# Which mutations help an antibody Fv bind an AlpA family phage regulatory protein?

The target is an AlpA family phage regulatory protein from Burkholderiales.

Target sequence: MAEKTNVVSIKPAYLDRHSVAAFVSLSVVAMERAVVAGTFPKPRQLTKQRVGWLVRDVEAWCESRPTSSILPVANCGQRAELVGQALQP

Starting binder, heavy chain (HC) and light chain (LC): VH: QVQLVQSGAEVKKPGASVKVSCKASGYTFTDYLMHWVRQAPGQRLEWMGWIFPDDGLTKYSQKFQGRVTITRDTSASTAYMELSSLRSEDTAVYYCAGTDKELGNYLTLAYWGQGTLVTVSS VL: DIQMTQSPSTLSASVGDRVTITCRASQSINYDLAWYQQKPGKAPKLLIYDADNLQSGVPSRFSGSGSGTEFTLTISSLQPDDFATYYCQQYNGYPLTFGQGTKVEIK

The two are predicted to dock like this:
């Protein structure tokens, strides 16, 4: 019988810049602009040199998002080929 | 090497508008917030608003909302501040100021223009 | 609005003196405070950011300290170039606000 290889994952209390942007489906630039504009939660000061976003603050922000009547772009379900081309220069 | 150069002094009558320009050089214009701050004679500095030059997103101090418009021309590396319905109390030196987009320094004013005196008198 | 109050308003000092300027915020601003120096007819110059980080090119005789609601700017040994007006600025909340200034004059 194969050895059990379970990894216990710990849900982070805080997210770094890249992780929080990914969590809310924004680019890092878009998320940073929203922080500066006051429309996205500010990070918390963890140490003098380090900040992080409290997951609870981010989730509260997610809960407060208004709904939209604008539907997703139709090509998101069309072709992997078109998506592949868009990712190339 | 960063340099912010503002347009020259202006004299205006009450009710007019003024548009001050700020030309940036020595850095990538679209990478940094541009703020506008004014200082009336003998008074403290007063923040008016900022622009992200990349997409033109702005934020204004509530005091100036409805009278101030901040714009930019990315091809000229130039920001503009327009203040309408001028009053005598709008007499001040107007500064543009640049900052770093890095967290913790977003809203500190690291680079300053030379200032533009706007005088509003009858 | 977060109000910033500086003390003293005017300070007379001699070259070589240790000078301390205080800035108080009307509510906690964490470490979100900057200090500026301004000479007559000139734009302000950034000295300190995040309460105690020295801006590049600023002499080490300048230092900042504090957090929350009370902050200090210290000049350990005043030099002739340091006679100017000093402003604190908070960036914890909008609108961004400045103290009323502290003028450091030659005695």
């Amino acid at each position: 019988m194969a050895e059990k290889t379970n990894v216990v994952s710990i849900k982070p209390a805080y997210l770094d810049r890249h992780s929080v942007a990914a969590f809310v489906s924004l680019s890092v630039v878009a998320m940073e602009r929203a922080v500066v504009a006051g429309t996205f939660p500010k990070p918390r000061q963890l140490t003098k040199q380090r900040v992080g976003w409290l997951v609870r603050d981010v989730e509260a922000w997610c809960e407060s998002r208004p709904t939209s009547s604008i539907l997703p772009v139709a090509n998101c379900g069309q072709r992997a080929e078109l998506v592949g081309q868009a990712l190339q220069p | 090497q960063v340099q912010l150069v503002q347009s020259g002094a202006e004299v205006k009558k009450p009710g007019a508008s003024v548009k001050v320009s700020c030309k940036a050089s020595g850095y990538t214009f679209t990478d940094y917030l541009m703020h506008w701050v004014r200082q009336a004679p003998g008074q403290r500095l007063e923040w008016m608003g900022w622009i992200f030059p990349d997409d033109g997103l702005t934020k204004y101090s509530q005091k100036f909302q409805g009278r101030v418009t901040i714009t930019r021309d990315t091809s000229a590396s130039t920001a503009y501040m327009e203040l309408s319905s001028l009053r005598s109390e709008d007499t001040a030196v107007y500064y543009c100021a640049g900052t770093d987009k890095e967290l913790g320094n977003y809203l500190t004013l690291a680079y300053w223009g030379q200032g533009t005196l706007v005088t509003v008198s009858s | 609005d977060i109000q910033m109050t500086q003390s003293p308003s005017t300070l007379s000092a001699s070259v070589g003196d240790r000078v301390t300027i205080t800035c108080r915020a009307s509510q906690s601003i964490n470490y979100d405070l900057a200090w500026y120096q301004q000479k007559p007819g000139k734009a302000p110059k950034l000295l300190i950011y995040d309460a105690d980080n020295l801006q590049s090119g600023v002499p080490s005789r300048f230092s900042g300290s504090g957090s929350g609601t009370e902050f200090t700017l210290t000049i350990s040994s005043l030099q002739p170039d340091d006679f100017a007006t000093y402003y604190c600025q908070q960036y914890n909340g909008y609108p961004l606000t400045f103290g009323q200034g502290t003028k450091v004059e030659i005695k």

Both the structures and the binding outcomes here are computed from modelled complexes of target and binder; nothing was measured.

## Variant 1

If HC Phe52 to Trp, HC Asp54 to Asn and LC Asp52 to Glu are engineered into this binder, the target is predicted to find it a looser partner. In the running best, HC Phe52 and Asp54 sit in CDR-H2: Phe52 lies against target Arg33 and Val36, and Asp54 forms a salt bridge with Arg33. LC Asp52, in CDR-L2, pairs with target Lys48. The new model has no dependable placement, so the replacement contacts can't be read. Asn54 has no charge to offer Arg33, which may contribute. The starting design remains the running best.

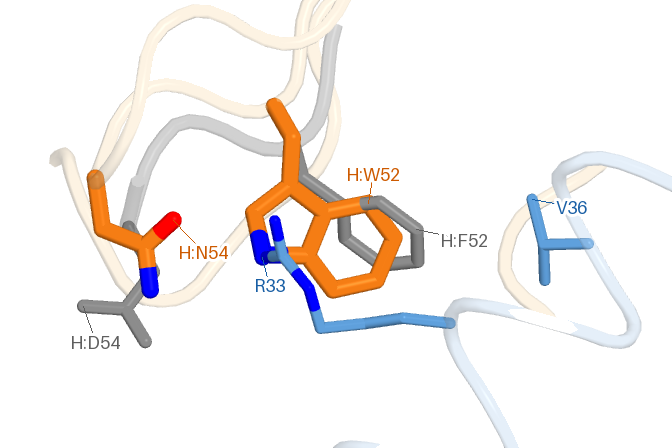
HC Phe52 to Trp and HC Asp54 to Asn, with old side chains gray, new ones orange, and target Arg33 and Val36 blue. In every panel, a dashed line is a polar contact in that particular model; some don't hold up in repeat predictions, and the text doesn't count them.

## Variant 2

Following HC Leu57 to Ala, HC Lys59 to Arg, HC Leu103 to Ala and HC Leu107 to Ser, this binder is predicted to bind the target less tightly. Lys59, in CDR-H2, starts with a side-chain hydrogen bond to the backbone of target Ala37 and also packs there. The three leucines touch only lightly: Leu57 at Ala37, and CDR-H3 Leu103 and Leu107 at Arg17 and Val36. The variant's pose is uncertain. Losing greasy surface at three positions is a plausible cause, but the mutations can't be separated. None is kept.

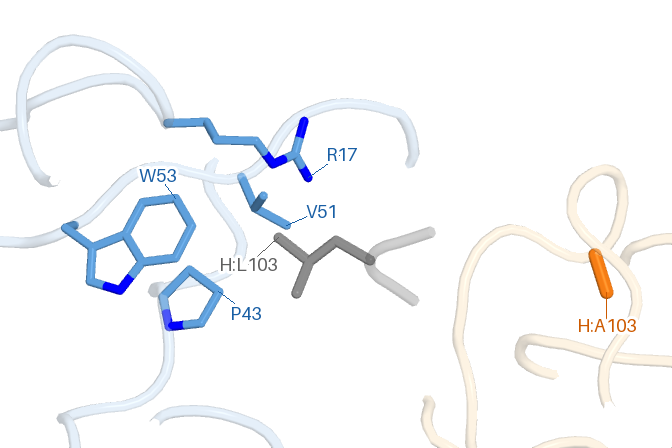
HC Leu103 to Ala, laid onto the earlier design's pose, near target Arg17, Pro43, Val51 and Trp53.

## Variant 3

With HC Phe52 to Asp, LC Asn30 to Ser, LC Gly93 to Gln and LC Tyr94 to Met in place, predicted binding falls. HC Phe52 starts against target Arg33 and Val36. LC Tyr94, in CDR-L3, packs on Val36 and hydrogen-bonds to its backbone through the side chain. LC Asn30 and Gly93 make only marginal contact with Gln45 and Lys42. No trustworthy new pose emerges. Methionine can't replace tyrosine's side-chain hydrogen bond, which may be part of the loss. The running best is unchanged.

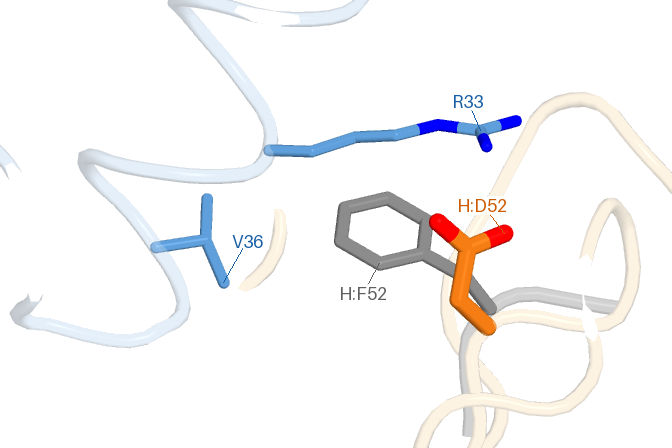
HC Phe52 to Asp, laid onto the earlier design's pose, near target Arg33 and Val36.

## Variant 4

HC Phe52 to Gln, HC Asp54 to Tyr, HC Lys59 to Ala and LC Asn92 to Trp — predicted call: worse. The first three alter CDR-H2, where Phe52 packs on target Arg33 and Val36, Asp54 pairs with Arg33, and Lys59 holds Ala37. LC Asn92, in CDR-L3, hydrogen-bonds to target Lys42 through its own backbone. The model can't place the variant reliably. Removing the acid that faces Arg33 probably hurts, though four changes at once hide each one's share. All four are dropped.

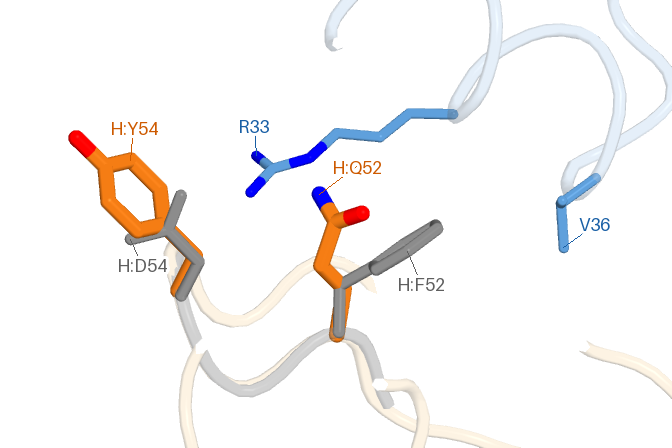
HC Phe52 to Gln and HC Asp54 to Tyr, laid onto the earlier design's pose, near target Arg33 and Val36.

## Variant 5

LC Asp32 to Tyr in the binder, when compared with the running best, produces roughly equivalent predicted binding. This CDR-L1 residue has no steady contact with the target as Asp, and none as Tyr. The one recorded gain is elsewhere: LC Tyr94 now also packs on target Ala37. With position 32 idle in this pose, a flat result is unsurprising. The mutation isn't carried forward.

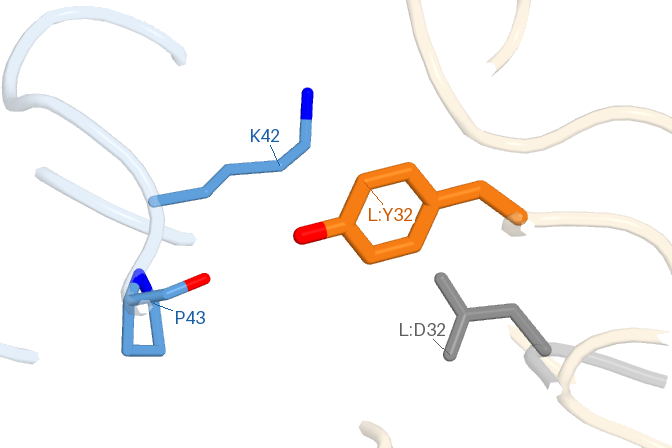
LC Asp32 to Tyr, near target Lys42 and Pro43.

## Variant 6

Affinity for the target after HC Trp50 to Ile: reduced, by prediction. Trp50 sits in CDR-H2 and packs on target Val36 and Ala37. As the only mutation here, it carries the whole effect. Isoleucine is still hydrophobic but smaller and not aromatic, so it probably covers less of that patch; the variant's own pose is too uncertain to check. Trp50 stays.

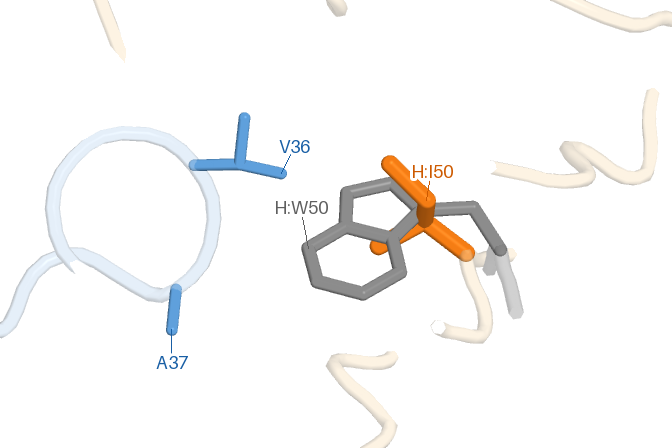
HC Trp50 to Ile, near target Val36 and Ala37.

## Variant 7

If HC Asn105 to Leu, LC Asp32 to Tyr and LC Tyr91 to Asp are engineered into this binder, the target is predicted to find it a far tighter partner. None of the three positions had a steady contact before. In the new, different pose, LC Tyr32 packs on target Lys42, while LC Asp91, in CDR-L3, forms a salt bridge with Lys42 and a hydrogen bond to it through its own backbone. HC Leu105, in CDR-H3, still has no steady contact. An acid facing a lysine is a sensible match, but the whole pose moved, so credit stays shared. All three mutations carry forward in the new running best.

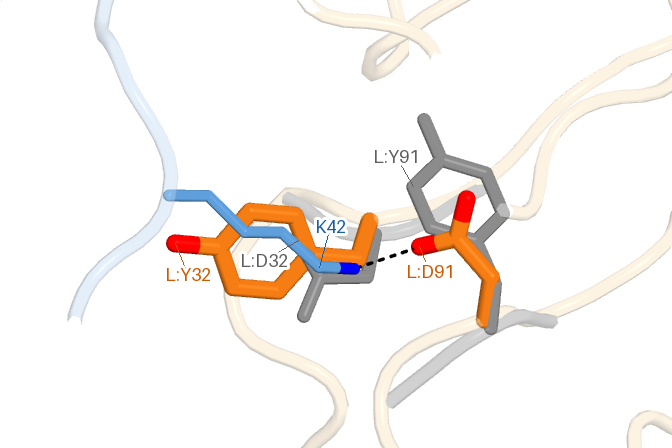
LC Tyr91 to Asp and LC Asp32 to Tyr, with the old binder laid onto the new pose, near target Lys42.

## Variant 8

Following HC Tyr32 to Asp, this binder is predicted to bind the target more tightly than the running best. The residue is in CDR-H1 and has no steady target contact before or after. The gain belongs to this single mutation, but the contacts don't explain it. Asp32 joins the running best.

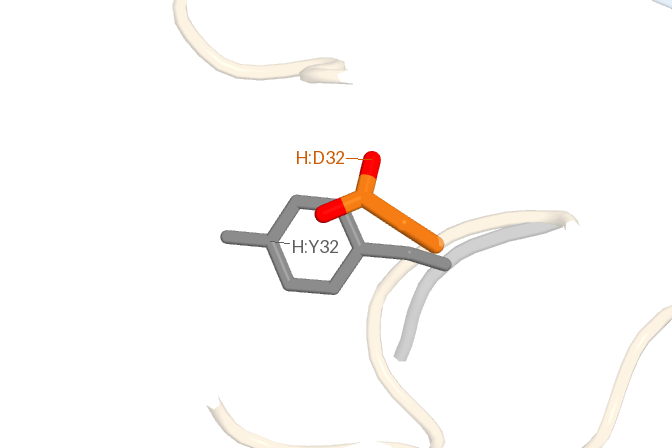
HC Tyr32 to Asp, with the old binder laid onto the new pose and no target residue close enough to be drawn.

## Variant 9

With HC Gly104 to Tyr, LC Tyr32 to Pro, LC Asp50 to Thr and LC Asn53 to Asp in place, predicted binding falls sharply. HC Gly104, in CDR-H3, sits at the edge of contact with target Pro43, Gln45 and Val51. On the light chain, Tyr32 packs on Lys42, Asp50 hydrogen-bonds to Gln45, and Asn53 packs on Gln45. The variant has no reliable pose. A large ring replacing glycine may not fit, but the light-chain changes could matter as much. The running best stands.

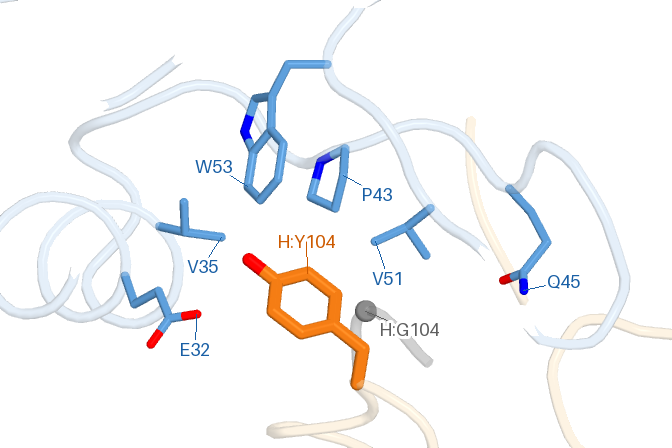
HC Gly104 to Tyr, near target Glu32, Val35, Pro43, Gln45, Val51 and Trp53.

## Variant 10

HC Glu102 to Met, HC Gly104 to Trp, LC Tyr49 to Arg and LC Leu54 to Phe — predicted call: much worse. HC Glu102, in CDR-H3, forms a salt bridge with target Arg17, next to the glycine at 104. LC Tyr49, a framework residue, packs on Gln45, and LC Leu54 lightly touches Lys48. The new arrangement is unresolved. Methionine can't make the charge pair with Arg17, a likely cost among several possible ones. Nothing is adopted.

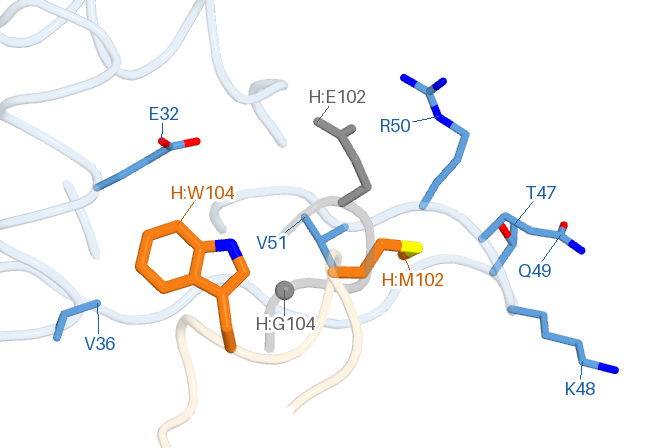
HC Glu102 to Met and HC Gly104 to Trp, near target residues including Glu32, Val36, Gln49 and Val51.

## Variant 11

LC Asp52 to Ser in the binder, when compared with the running best, produces about equivalent predicted binding. In the current pose this CDR-L2 residue no longer has a steady target contact, and serine finds none either. Nearby, LC Asn53 loses its packing on target Gln45, apparently at little cost. With no salt bridge left to lose at 52, a neutral result makes sense. Asp52 stays.

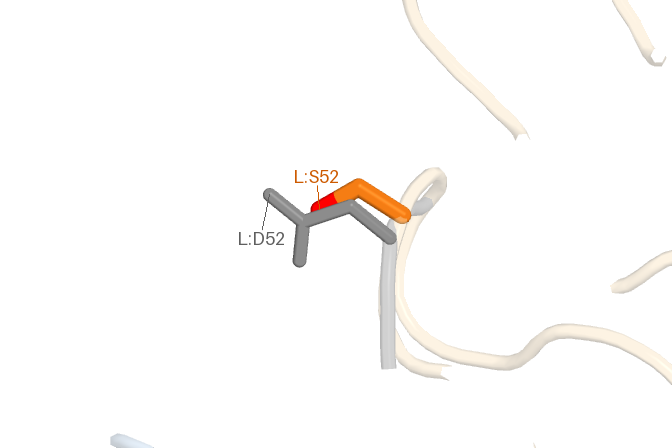
LC Asp52 to Ser, with no target residue close enough to be drawn.

## Variant 12

Affinity for the target after HC Tyr106 to Leu: strongly reduced, by prediction. In the running best, this CDR-H3 tyrosine hydrogen-bonds to target Glu32 and packs on Glu32, Val35, Val36 and Pro43. Leucine is greasy but has neither the ring nor the hydroxyl, which likely explains the large loss from one mutation. The variant's pose is not dependable. Tyr106 is retained.

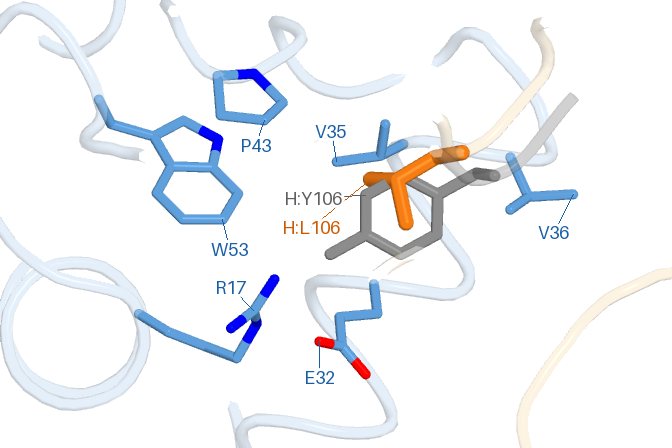
HC Tyr106 to Leu, near target Arg17, Glu32, Val35, Val36, Pro43 and Trp53.

## Variant 13

If HC Glu102 to Tyr, HC Gly104 to Arg, LC Tyr32 to His and LC Leu54 to Tyr are engineered into this binder, the target is predicted to find it a far looser partner. There are real gains: HC Arg104 forms a salt bridge with target Glu32, and HC Leu105 packs on Glu32, Val35 and Trp53. LC His32 still packs on Lys42. But the pose shifts: Glu102's salt bridge with Arg17 goes, as do HC Lys101's links to Arg17 and Glu32 and HC Tyr106's hydrogen bond to Glu32. The new charge pair apparently doesn't repay those losses. The running best holds.

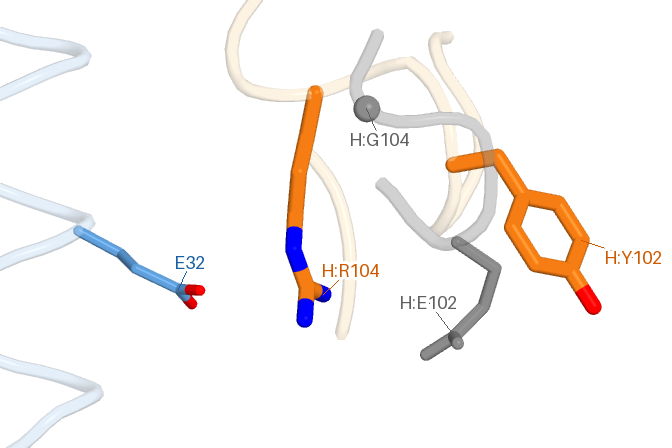
HC Gly104 to Arg and HC Glu102 to Tyr, with the old binder laid onto the new pose, near target Glu32.

## Variant 14

Following HC Leu57 to Asp, HC Lys101 to Arg, LC Tyr32 to Asp and LC Tyr49 to Thr, this binder is predicted to bind the target more tightly. LC Asp32 trades packing on target Lys42 for a salt bridge with it, and LC Asp50 gains one too, while LC Asp91 loses its backbone hydrogen bond there. HC Arg101 keeps the salt bridge with Glu32 and the backbone hydrogen bond to Arg17, despite like charges nearby. HC Asp57 only grazes Arg33, where Leu57 packed, and LC Thr49 gives up Tyr49's contact with Gln45. More acid around Lys42 is the likeliest help, though the four weren't separated. All four enter the running best.

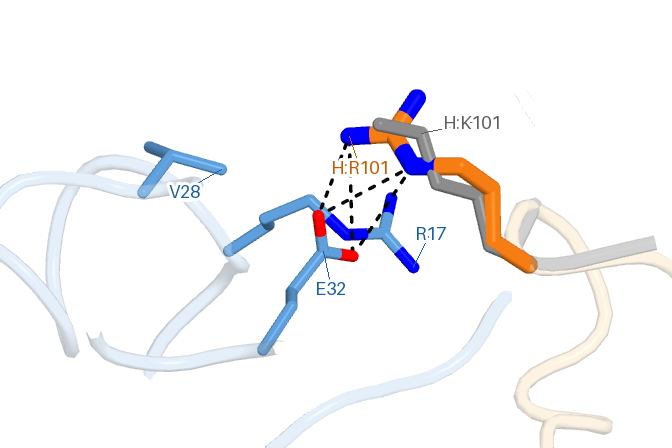
HC Lys101 to Arg, near target Arg17, Val28 and Glu32.

## Variant 15

With HC Asp57 to Leu, HC Arg101 to Gly and HC Glu102 to Arg in place, predicted binding falls a long way. Arg101 had paired with target Glu32, and Glu102 with target Arg17; Asp57 had only grazed Arg33. The resulting pose can't be trusted. Glycine has no charge for Glu32, and Arg102 would bring a like charge towards Arg17, so the loss is reasonable. The three mutations are rejected together.

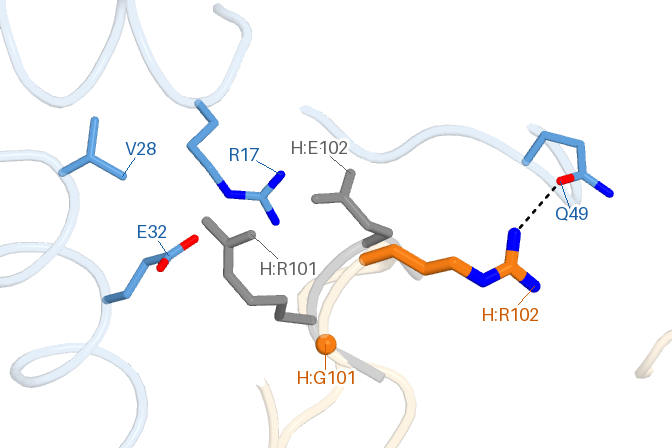
HC Arg101 to Gly and HC Glu102 to Arg, near target Arg17, Val28, Glu32 and Gln49.

## Variant 16

HC Tyr106 to Phe, LC Tyr31 to Arg and LC Tyr94 to Ser — predicted call: worse. HC Phe106 keeps the packing on target Glu32, Val35, Val36 and Pro43 but loses the hydrogen bond to Glu32. LC Tyr31, in CDR-L1, had packed on and hydrogen-bonded to Arg44; Arg31 sets like charges close together. LC Ser94 has no steady contact, losing the hold on Val36 and Ala37. HC Leu107 does gain packing on Val36. Lost polar and aromatic contacts probably outweigh that, with the shares unknown. The tyrosines stay.

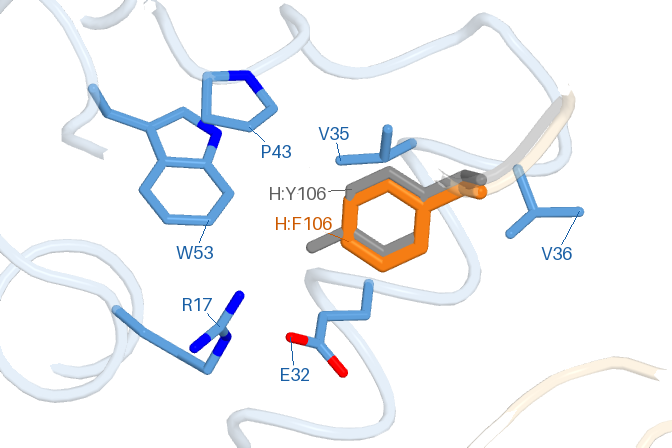
HC Tyr106 to Phe, near target Arg17, Glu32, Val35, Val36, Pro43 and Trp53.

## Variant 17

HC Phe52 to Gln, HC Asp55 to Glu and HC Leu103 to Pro in the binder, when compared with the running best, produce much looser predicted binding. Phe52 packs on target Arg33 and Val36, Asp55 forms a salt bridge with Arg33, and Leu103 packs on Gln49. The new contacts are unresolved. Glutamate keeps the charge at 55, so losing the aromatic ring at 52 or changing the loop at 103 may matter more. The running best is unchanged.

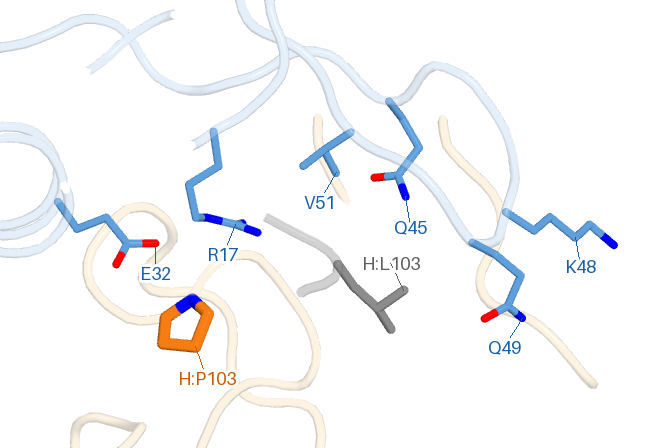
HC Leu103 to Pro, laid onto the earlier design's pose, near target residues including Arg17, Glu32, Gln49 and Val51.

## The overall best, and what this target wants

The overall best is variant 14, which also carries the mutations from variants 7 and 8. It is predicted to bind far more tightly than the starting design.

Final binder sequence: VH: QVQLVQSGAEVKKPGASVKVSCKASGYTFTDDLMHWVRQAPGQRLEWMGWIFPDDGDTKYSQKFQGRVTITRDTSASTAYMELSSLRSEDTAVYYCAGTDRELGLYLTLAYWGQGTLVTVSS VL: DIQMTQSPSTLSASVGDRVTITCRASQSINYDLAWYQQKPGKAPKLLITDADNLQSGVPSRFSGSGSGTEFTLTISSLQPDDFATYYCQQDNGYPLTFGQGTKVEIK

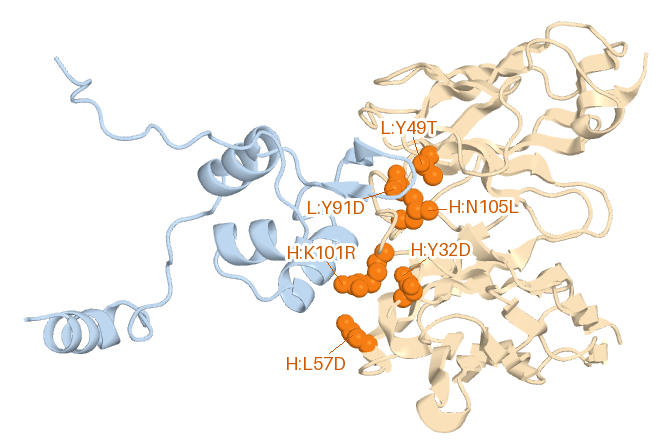
The whole final complex, with the target pale blue, the binder pale orange, and side chains that differ from the start as orange spheres.

The predictions favor aromatic side chains against the target's Val36 patch. HC Trp50 and HC Tyr106 have the clearest support, since each was changed alone and binding fell. HC Phe52 and LC Tyr94 look similar, but were only replaced alongside other mutations.

They also favor matching charge. Keep acids at HC 54 and 55 for target Arg33, Glu at HC 102 for Arg17, and a basic residue at HC 101 for Glu32. Acids at LC 32, 50 and 91 suit Lys42, although LC Asp32 was no better than Tyr in the starting pose. All of this charge advice rests on combined mutations.

Avoid bulk at HC 104: Tyr, Trp and Arg all appeared in much weaker variants, never alone. Avoid Arg at LC 31, near target Arg44, with the same doubt. LC 52 tolerates serine in the later pose. Finally, HC Tyr32 to Asp helps by itself without touching the target, so contacts alone don't tell you everything.